Mutating a minibinder against an acyl carrier protein

The binder covers a mostly helical surface on an acyl carrier protein from Actinomycetes, where exposed hydrophobic side chains lie among polar and acidic ones. It is a 92-residue minibinder that meets this surface with its second and fourth helices. Every structure and binding effect described here comes from computer prediction, not measurement.

Target sequence: MTSALEVVRQEINEQVRQRATAVLMLTSGDPEVEEPNDLGDLDSFSVVQLILSLEDYYQVSLLEDMPTFEGKTFEDLTEFVIERIDRQEAAAEANKAGTAG

Starting binder sequence: MSKEDKEELFREVKKKIMEIIERYANGGIDKEEALRELRALFKEIEKYLDLEDWRELLRIVREIAEEFKAAGDKKGVRLAEFLIVYAEMKLQ

This is the structural model for those sequences.
């Protein structure tokens, strides 16, 4: 059975792969481009463009940590996104609780 | 390319980047259009750039980010940050 965490991870991985493919389609002008195998199939501009697309979709800050990201696979990027979402949600909850506690 | 030619190139590149980002920030073009224009700009010039040129471009896009930040222009800052990350990746 797939856990709730694994379902979320699979959903994010699917978004990463779909958006990577979309960036490649826009860059090449080819609507029949095959899904890339990993981030190495994208040029540097396209990788940053993918990050920006994911930021917009998940409303999460990714760009500031991008230079330290060393992953190569879409699963690596998926974990990166999950970590940033979790960090941002934790910060938002702490801010709502205020500093008075 | 001579030092003087490179200085003129960087002034023109900064001007073009500013124009693209301002149009995005003002709602004249959407993000996808802005990125397409930025990609075309860098595709045109980057074959002529060595590592020192990329360091100069990084300084320029950081300057651009500060200018938009000082103006309170969050959309402009976001695209400038995109370019900062892109230049940083080119230097790796």
């Amino acid at each position: 059975m797939t856990s709730a965490l694994e379902v979320v991870r699979q959903e994010i991985n699917e978004q990463v792969r779909q958006r990577a493919t979309a960036v490649l389609m826009l860059t090449s002008g080819d609507p029949e481009v095959e899904e890339p195998n990993d981030l190495g199939d994208l040029d540097s501009f396209s990788v940053v463009q993918l990050i920006l697309s994911l930021e917009d979709y998940y409303q999460v800050s990714l760009l500031e940590d991008m230079p330290t990201f060393e992953g190569k696979t879409f699963e690596d990027l998926t974990e990166f996104v999950i970590e940033r979402i979790d960090r941002q949600e934790a910060a938002a909850e702490a801010n709502k609780a205020g500093t008075a506690g | 390319m001579s030092k003087e030619d490179k200085e003129e190139l960087f002034r023109e590149v900064k001007k073009k980047i500013m124009e693209i980002i301002e149009r995005y920030a003002n709602g004249g073009i959407d993000k996808e259009e802005a990125l397409r224009e930025l990609r075309a700009l860098f595709k045109e010039i980057e074959k002529y750039l060595d590592l020192e040129d990329w360091r100069e471009l990084l300084r320029i896009v950081r300057e651009i980010a500060e200018e938009f930040k000082a103006a309170g222009d969050k959309k402009g800052v976001r695209l400038a940050e995109f370019l900062i990350v892109y230049a940083e990746m080119k230097l790796q």

Each design adds mutations to the running best, initially the starting binder, and is compared with it. All mutations are in the binder.

1. Q: What do R39L in helix 2 and M89F in helix 4 do? A: Predicted affinity falls sharply. Binder Arg39 forms a salt bridge with target Asp43, hydrogen-bonds to Thr27, Ser46 and Gln49, and rests against Thr27 and Phe45. Leucine cannot supply those polar bonds. Binder Met89, nestled against target Ser44, Val47 and Met66, becomes a rigid ring. The mutant cannot be placed reliably on the target, so explanations are inferences from the old contacts.

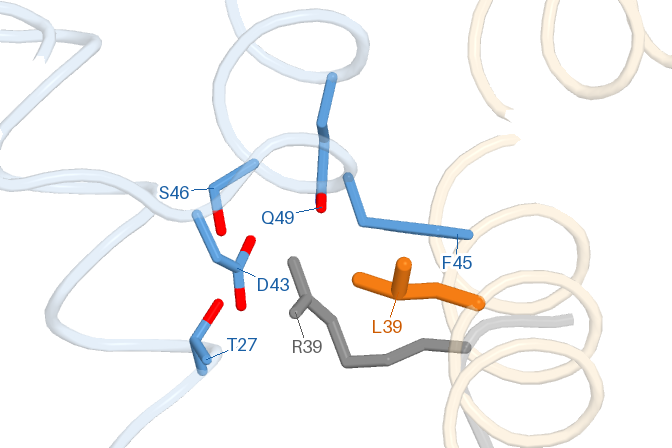
R39L is overlaid on the earlier pose, with the old side chain gray, the new one orange, and target Thr27, Asp43, Phe45, Ser46 and Gln49 blue. In every panel, a dashed line is a polar contact in that particular model; the description keeps to bonds found in a majority of the models.

2. Q: How does R39H fare with Y86K in helix 4? A: The pair is predicted to diminish binding greatly, and its placement is uncertain. Histidine is shorter than arginine and mostly neutral, probably a poor partner for target Asp43. Lysine also removes the binder ring that lies against target Ser44 and Phe45.

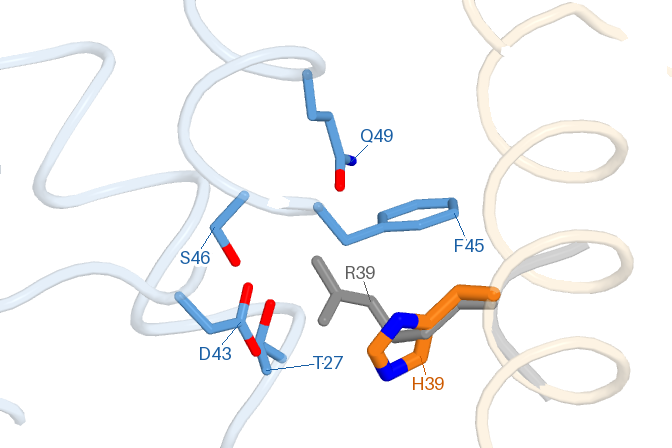
R39H is superimposed on the earlier pose near target Asp43, Ser46 and Gln49.

3. Q: What follows from L38A and R39L in helix 2, plus L79V in helix 4? A: Predicted affinity falls steeply, with no dependable bound structure. Besides losing the arginine's bonds, the binder shortens Leu38, which meets target Phe45, and Leu79, which grazes target Leu52. The smaller side chains may leave gaps.

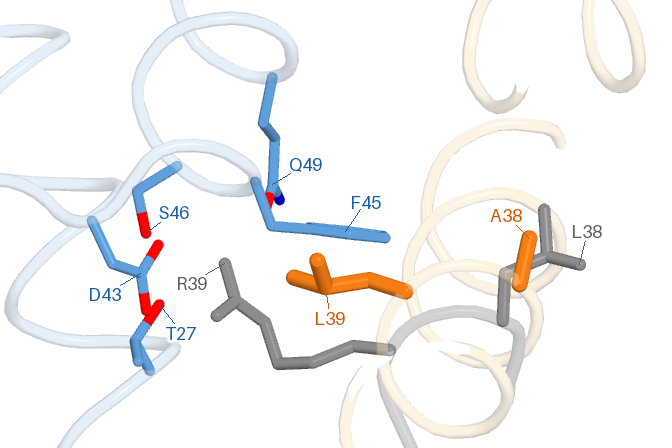
R39L and L38A appear on the earlier pose with target Thr27, Asp43 and Phe45.

4. Q: What happens with L79M and F82H, both in helix 4? A: They are predicted to diminish binding severely. Binder Phe82 sits against target Phe45, Val48 and Gln49, and a smaller, more polar ring plausibly suits this largely greasy patch less well. The new arrangement is unresolved, and methionine near target Leu52 may also contribute.

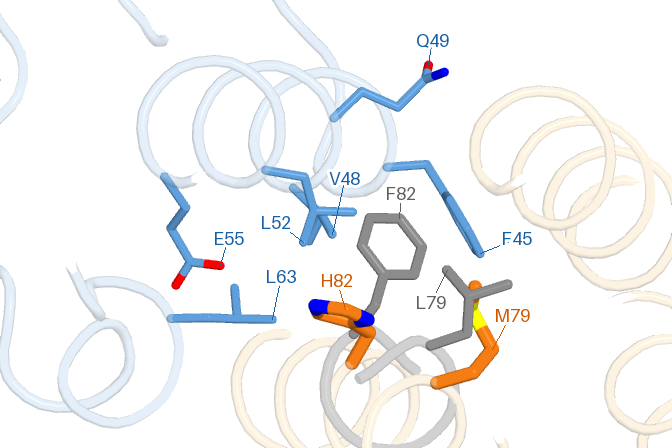
F82H and L79M are shown with target Phe45, Val48, Gln49 and Leu52.

5. Q: What is the effect of R39Y with F82K? A: A large fall in predicted affinity follows, and no clear binding mode emerges. Tyrosine can hydrogen-bond but offers target Asp43 no positive charge. Lysine would bring a charge against target Phe45 and Val48, where shedding its surrounding water is probably costly.

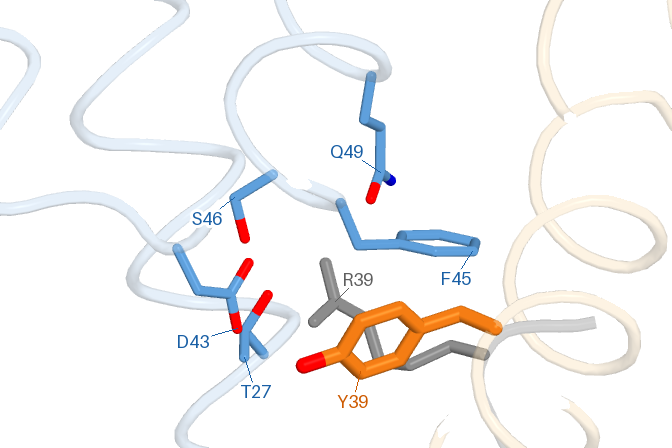
R39Y is laid over the earlier pose beside target Asp43, Phe45 and Gln49.

6. Q: How do L35A in helix 2, R39K and F82L compare with the running best? A: Predicted affinity falls far below it, leaving the new contacts uncertain. Lysine keeps the charge but lacks arginine's broad hydrogen-bonding head, while leucine stays hydrophobic but lacks phenylalanine's flat face. Alanine trims binder Leu35, which covers target Gln49 and Leu52. Shape may matter at any of these positions.

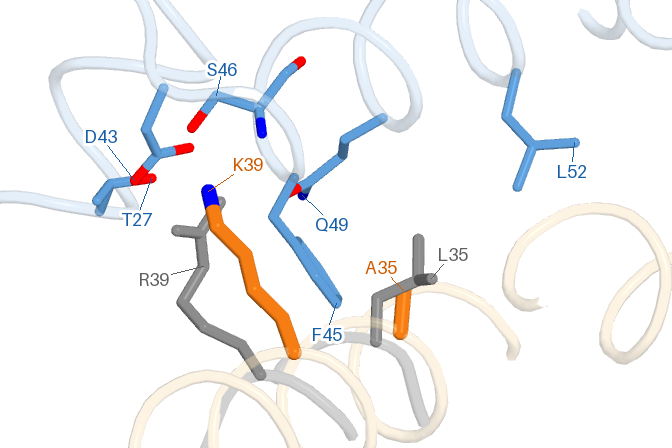
R39K and L35A are mapped onto the earlier pose with target Asp43, Gln49 and Leu52.

7. Q: What about R39M with Q92V, at the binder's tail? A: This design is predicted to diminish binding strongly and finds no reliable orientation. Methionine is long but cannot reproduce the arginine's salt bridge to target Asp43. Binder Gln92 hydrogen-bonds to the backbone of target Pro67, a link that valine may also disturb.

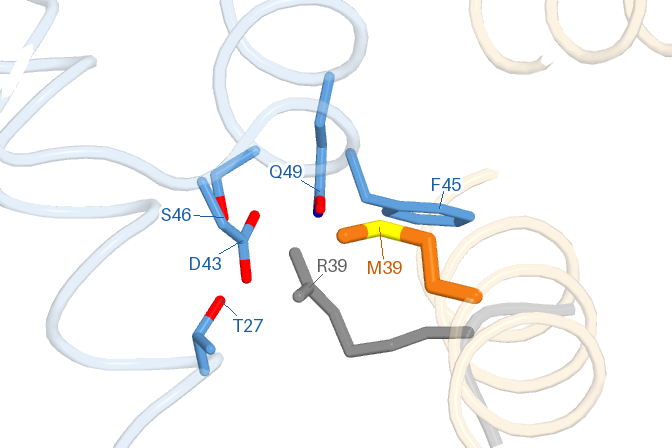
R39M sits on the earlier pose among target Thr27, Asp43 and Ser46.

8. Q: What comes of L38K together with R78F and F82P in helix 4? A: Predicted affinity falls heavily. No trustworthy complex results, but each mutation suggests a cause. Lysine puts a charge beside target Phe45, and phenylalanine removes binder Arg78's salt bridge with target Glu55. Proline deletes an interface ring and may kink the helix.

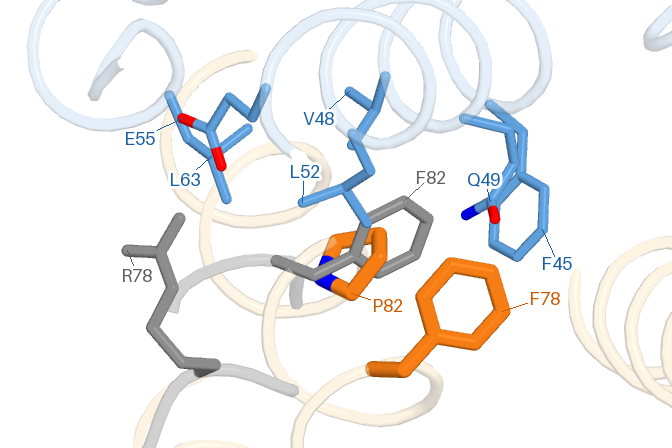
F82P and R78F are drawn with target Phe45, Val48 and Glu55.

9. Q: How does the binder respond to R39W and, in helix 4, E88W? A: Its predicted affinity falls a long way, and its position becomes uncertain. A bulky, neutral tryptophan probably fits poorly among target Thr27, Asp43 and Ser46. Binder Glu88 only brushes target Pro67, so the contacts say little about the other tryptophan.

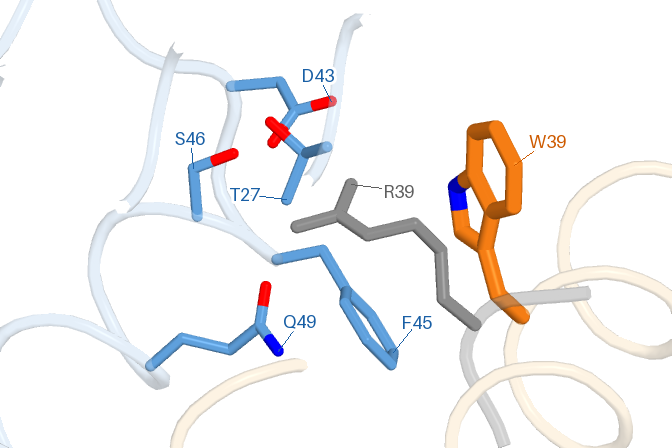
R39W is seen with target Thr27, Asp43, Phe45 and Ser46.

10. Q: What if helix 2 takes L35Y, L38Q and R39L? A: The trio is predicted to diminish binding drastically, without a convincing docked structure. Binder leucines facing target Leu52 and Phe45 become more polar, while the arginine facing target Asp43 becomes hydrophobic. This likely mismatches both kinds of surface.

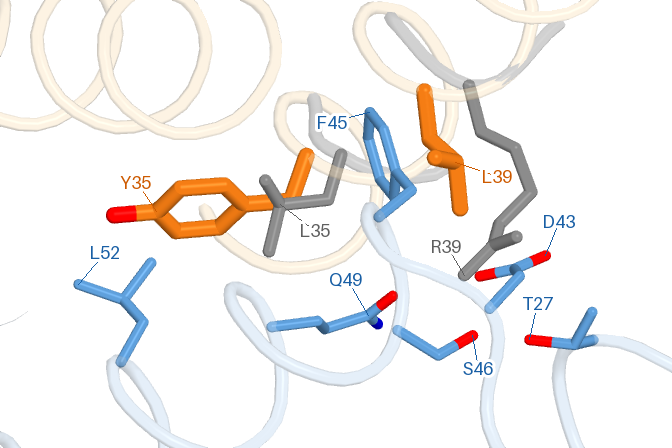
R39L and L35Y are overlaid on the earlier pose near target Asp43, Gln49 and Leu52.

11. Q: Where do E32N in helix 2, R78A and L79A lead? A: Predicted affinity falls markedly, and the new interface cannot be defined. Binder Glu32 and Leu79 only skim target Leu26 and Leu52, respectively, so losing the salt bridge from binder Arg78 to target Glu55 is a plausible cause. The alanines might also loosen the binder's own packing.

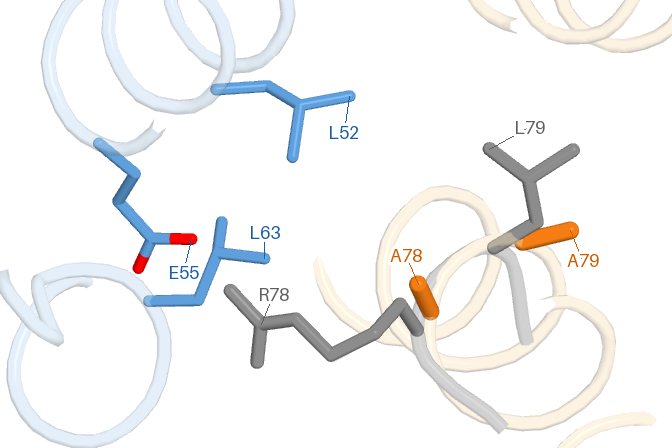
R78A and L79A are set on the earlier pose beside target Leu52, Glu55 and Leu63.

12. Q: What results from D53A in helix 3, F82V and M89L? A: Together they are predicted to diminish binding greatly. Binder Val82 touches target Val48 and Leu52 but lacks the ring's contacts with Phe45 and Gln49. Binder Leu89 only grazes target Ser44, Val48 and Met66, and position 53 makes no lasting contact in either form. Binder Leu38 also loses target Phe45, suggesting a looser fit overall.

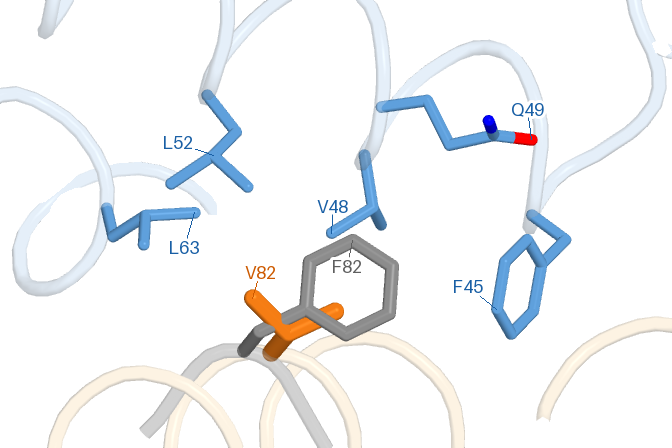
F82V is pictured with target Phe45, Val48, Gln49 and Leu52.

13. Q: What do Y86F and K90E do, near the end of helix 4? A: Predicted affinity rises, and this design becomes the running best. Binder Phe86 keeps tyrosine's contacts with target Ser44 and Phe45, so the hydroxyl seems dispensable. Binder Lys90 has no stable partner, whereas Glu90 lies against target Ser44 and hydrogen-bonds to it. That bond may help, though neither mutation is tested alone. The gain comes despite binder Met89 losing target Met66 and binder Gln92 losing its bond to target Pro67.

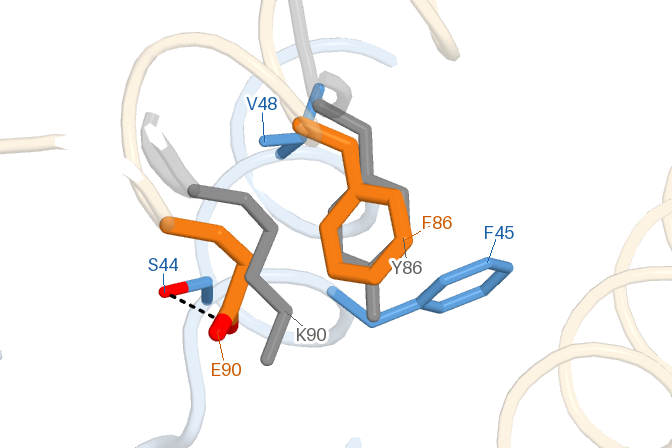
Y86F and K90E are shown beside target Ser44, Phe45 and Val48.

14. Q: How do R11E in helix 1 and K31F in helix 2 fare? A: Predicted affinity is about unchanged, and neither mutation is kept. Binder Phe31 retains lysine's contact with target Leu52 but gives up the salt bridge to Asp56. Binder Phe82 and Glu88 gain packing against target Leu52 and Pro67, respectively, perhaps offsetting that loss. Binder position 11 has no persistent target contact before or after.

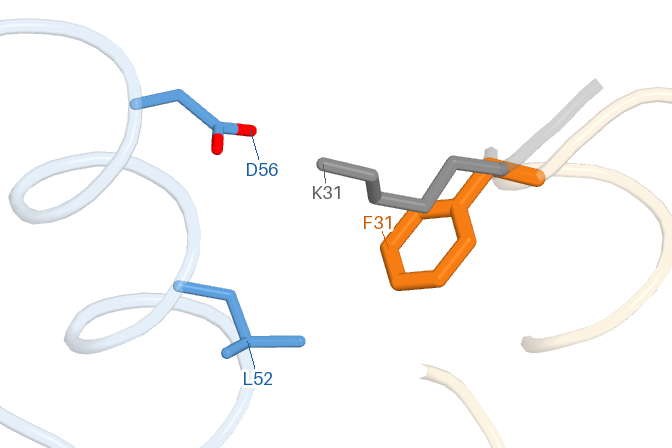
K31F is drawn with target Leu52 and Asp56.

15. Q: What happens when helix 4 takes F82Y, M89I and E90Q? A: Predicted affinity falls sharply, with no reliable placement. Tyrosine may push a hydroxyl into the patch around target Phe45 and Val48, and branched isoleucine may fit target Ser44 and Val47 less readily than methionine. Glutamine could still hydrogen-bond to target Ser44, but lacks glutamate's charge.

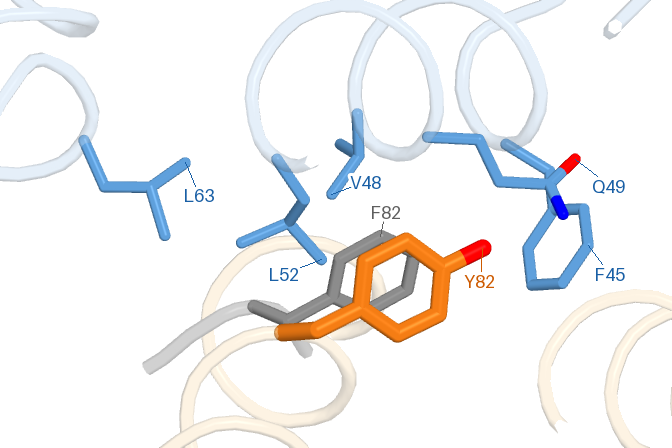
F82Y appears with target Phe45, Val48, Gln49 and Leu52.

16. Q: What is the effect of E32N, A65K in helix 3 and E81Q in helix 4? A: They are predicted to boost binding, giving a new running best. None of the replaced residues holds a steady target contact. Now binder Gln81 rests on target Leu63, binder Asn32 brushes target Leu26, and binder Phe82 extends to target Leu52. Neutral amides may sit more comfortably than acids beside leucines. Binder Lys65 finds no lasting partner, although all three mutations shift the charge in a direction that could suit this acidic target. Their separate contributions are unknown.

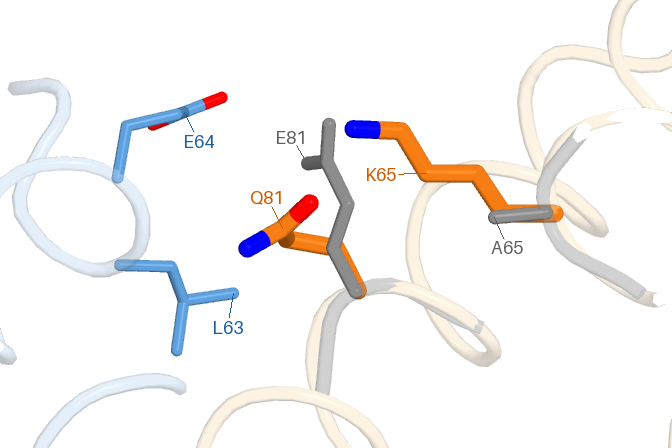
E81Q and A65K are shown with target Leu63 and Glu64.

The overall best is design 16, which carries E32N, A65K, E81Q, Y86F and K90E. Its predicted affinity is far above that of the starting binder, and its interface is modelled with confidence.

Final binder sequence: MSKEDKEELFREVKKKIMEIIERYANGGIDKNEALRELRALFKEIEKYLDLEDWRELLRIVREIKEEFKAAGDKKGVRLAQFLIVFAEMELQ

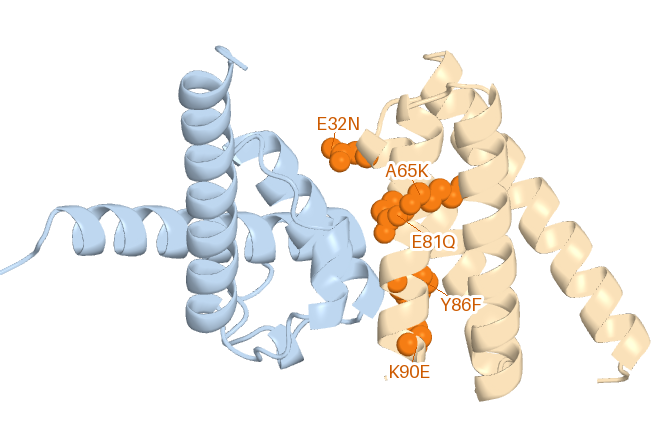
The whole final complex shows the target in pale blue and the binder in pale orange, with side chains that differ from the start as orange spheres.

What does this target want from a binder? The predictions favor a hydrophobic center over target Phe45, Val48 and Leu52, built from binder Leu35, Leu38 and the aromatic rings of Phe82 and Phe86. Binder Val85 extends this cover to target Leu63 and Met66, and flexible binder Met89 reaches target Ser44 and Val47.

Around that center, they favor binder Arg39 for its salt bridge to target Asp43 and its hydrogen bonds to Thr27, Ser46 and Gln49. Binder Arg78 pairs with target Glu55 and Asp56 in the final complex, while the salt bridge from binder Lys31 appears more negotiable. The favored combinations also place a hydrogen-bond acceptor, binder Glu90, at target Ser44, and neutral amides at binder positions 32 and 81.

The predictions argue against replacing binder Arg39 or Phe82, even with similar residues. Every design that does so fares far worse, although each also carries other mutations. With the same caution, they discourage removing the charge of binder Arg78, shrinking the interface leucines, or putting charged side chains or proline into the hydrophobic center.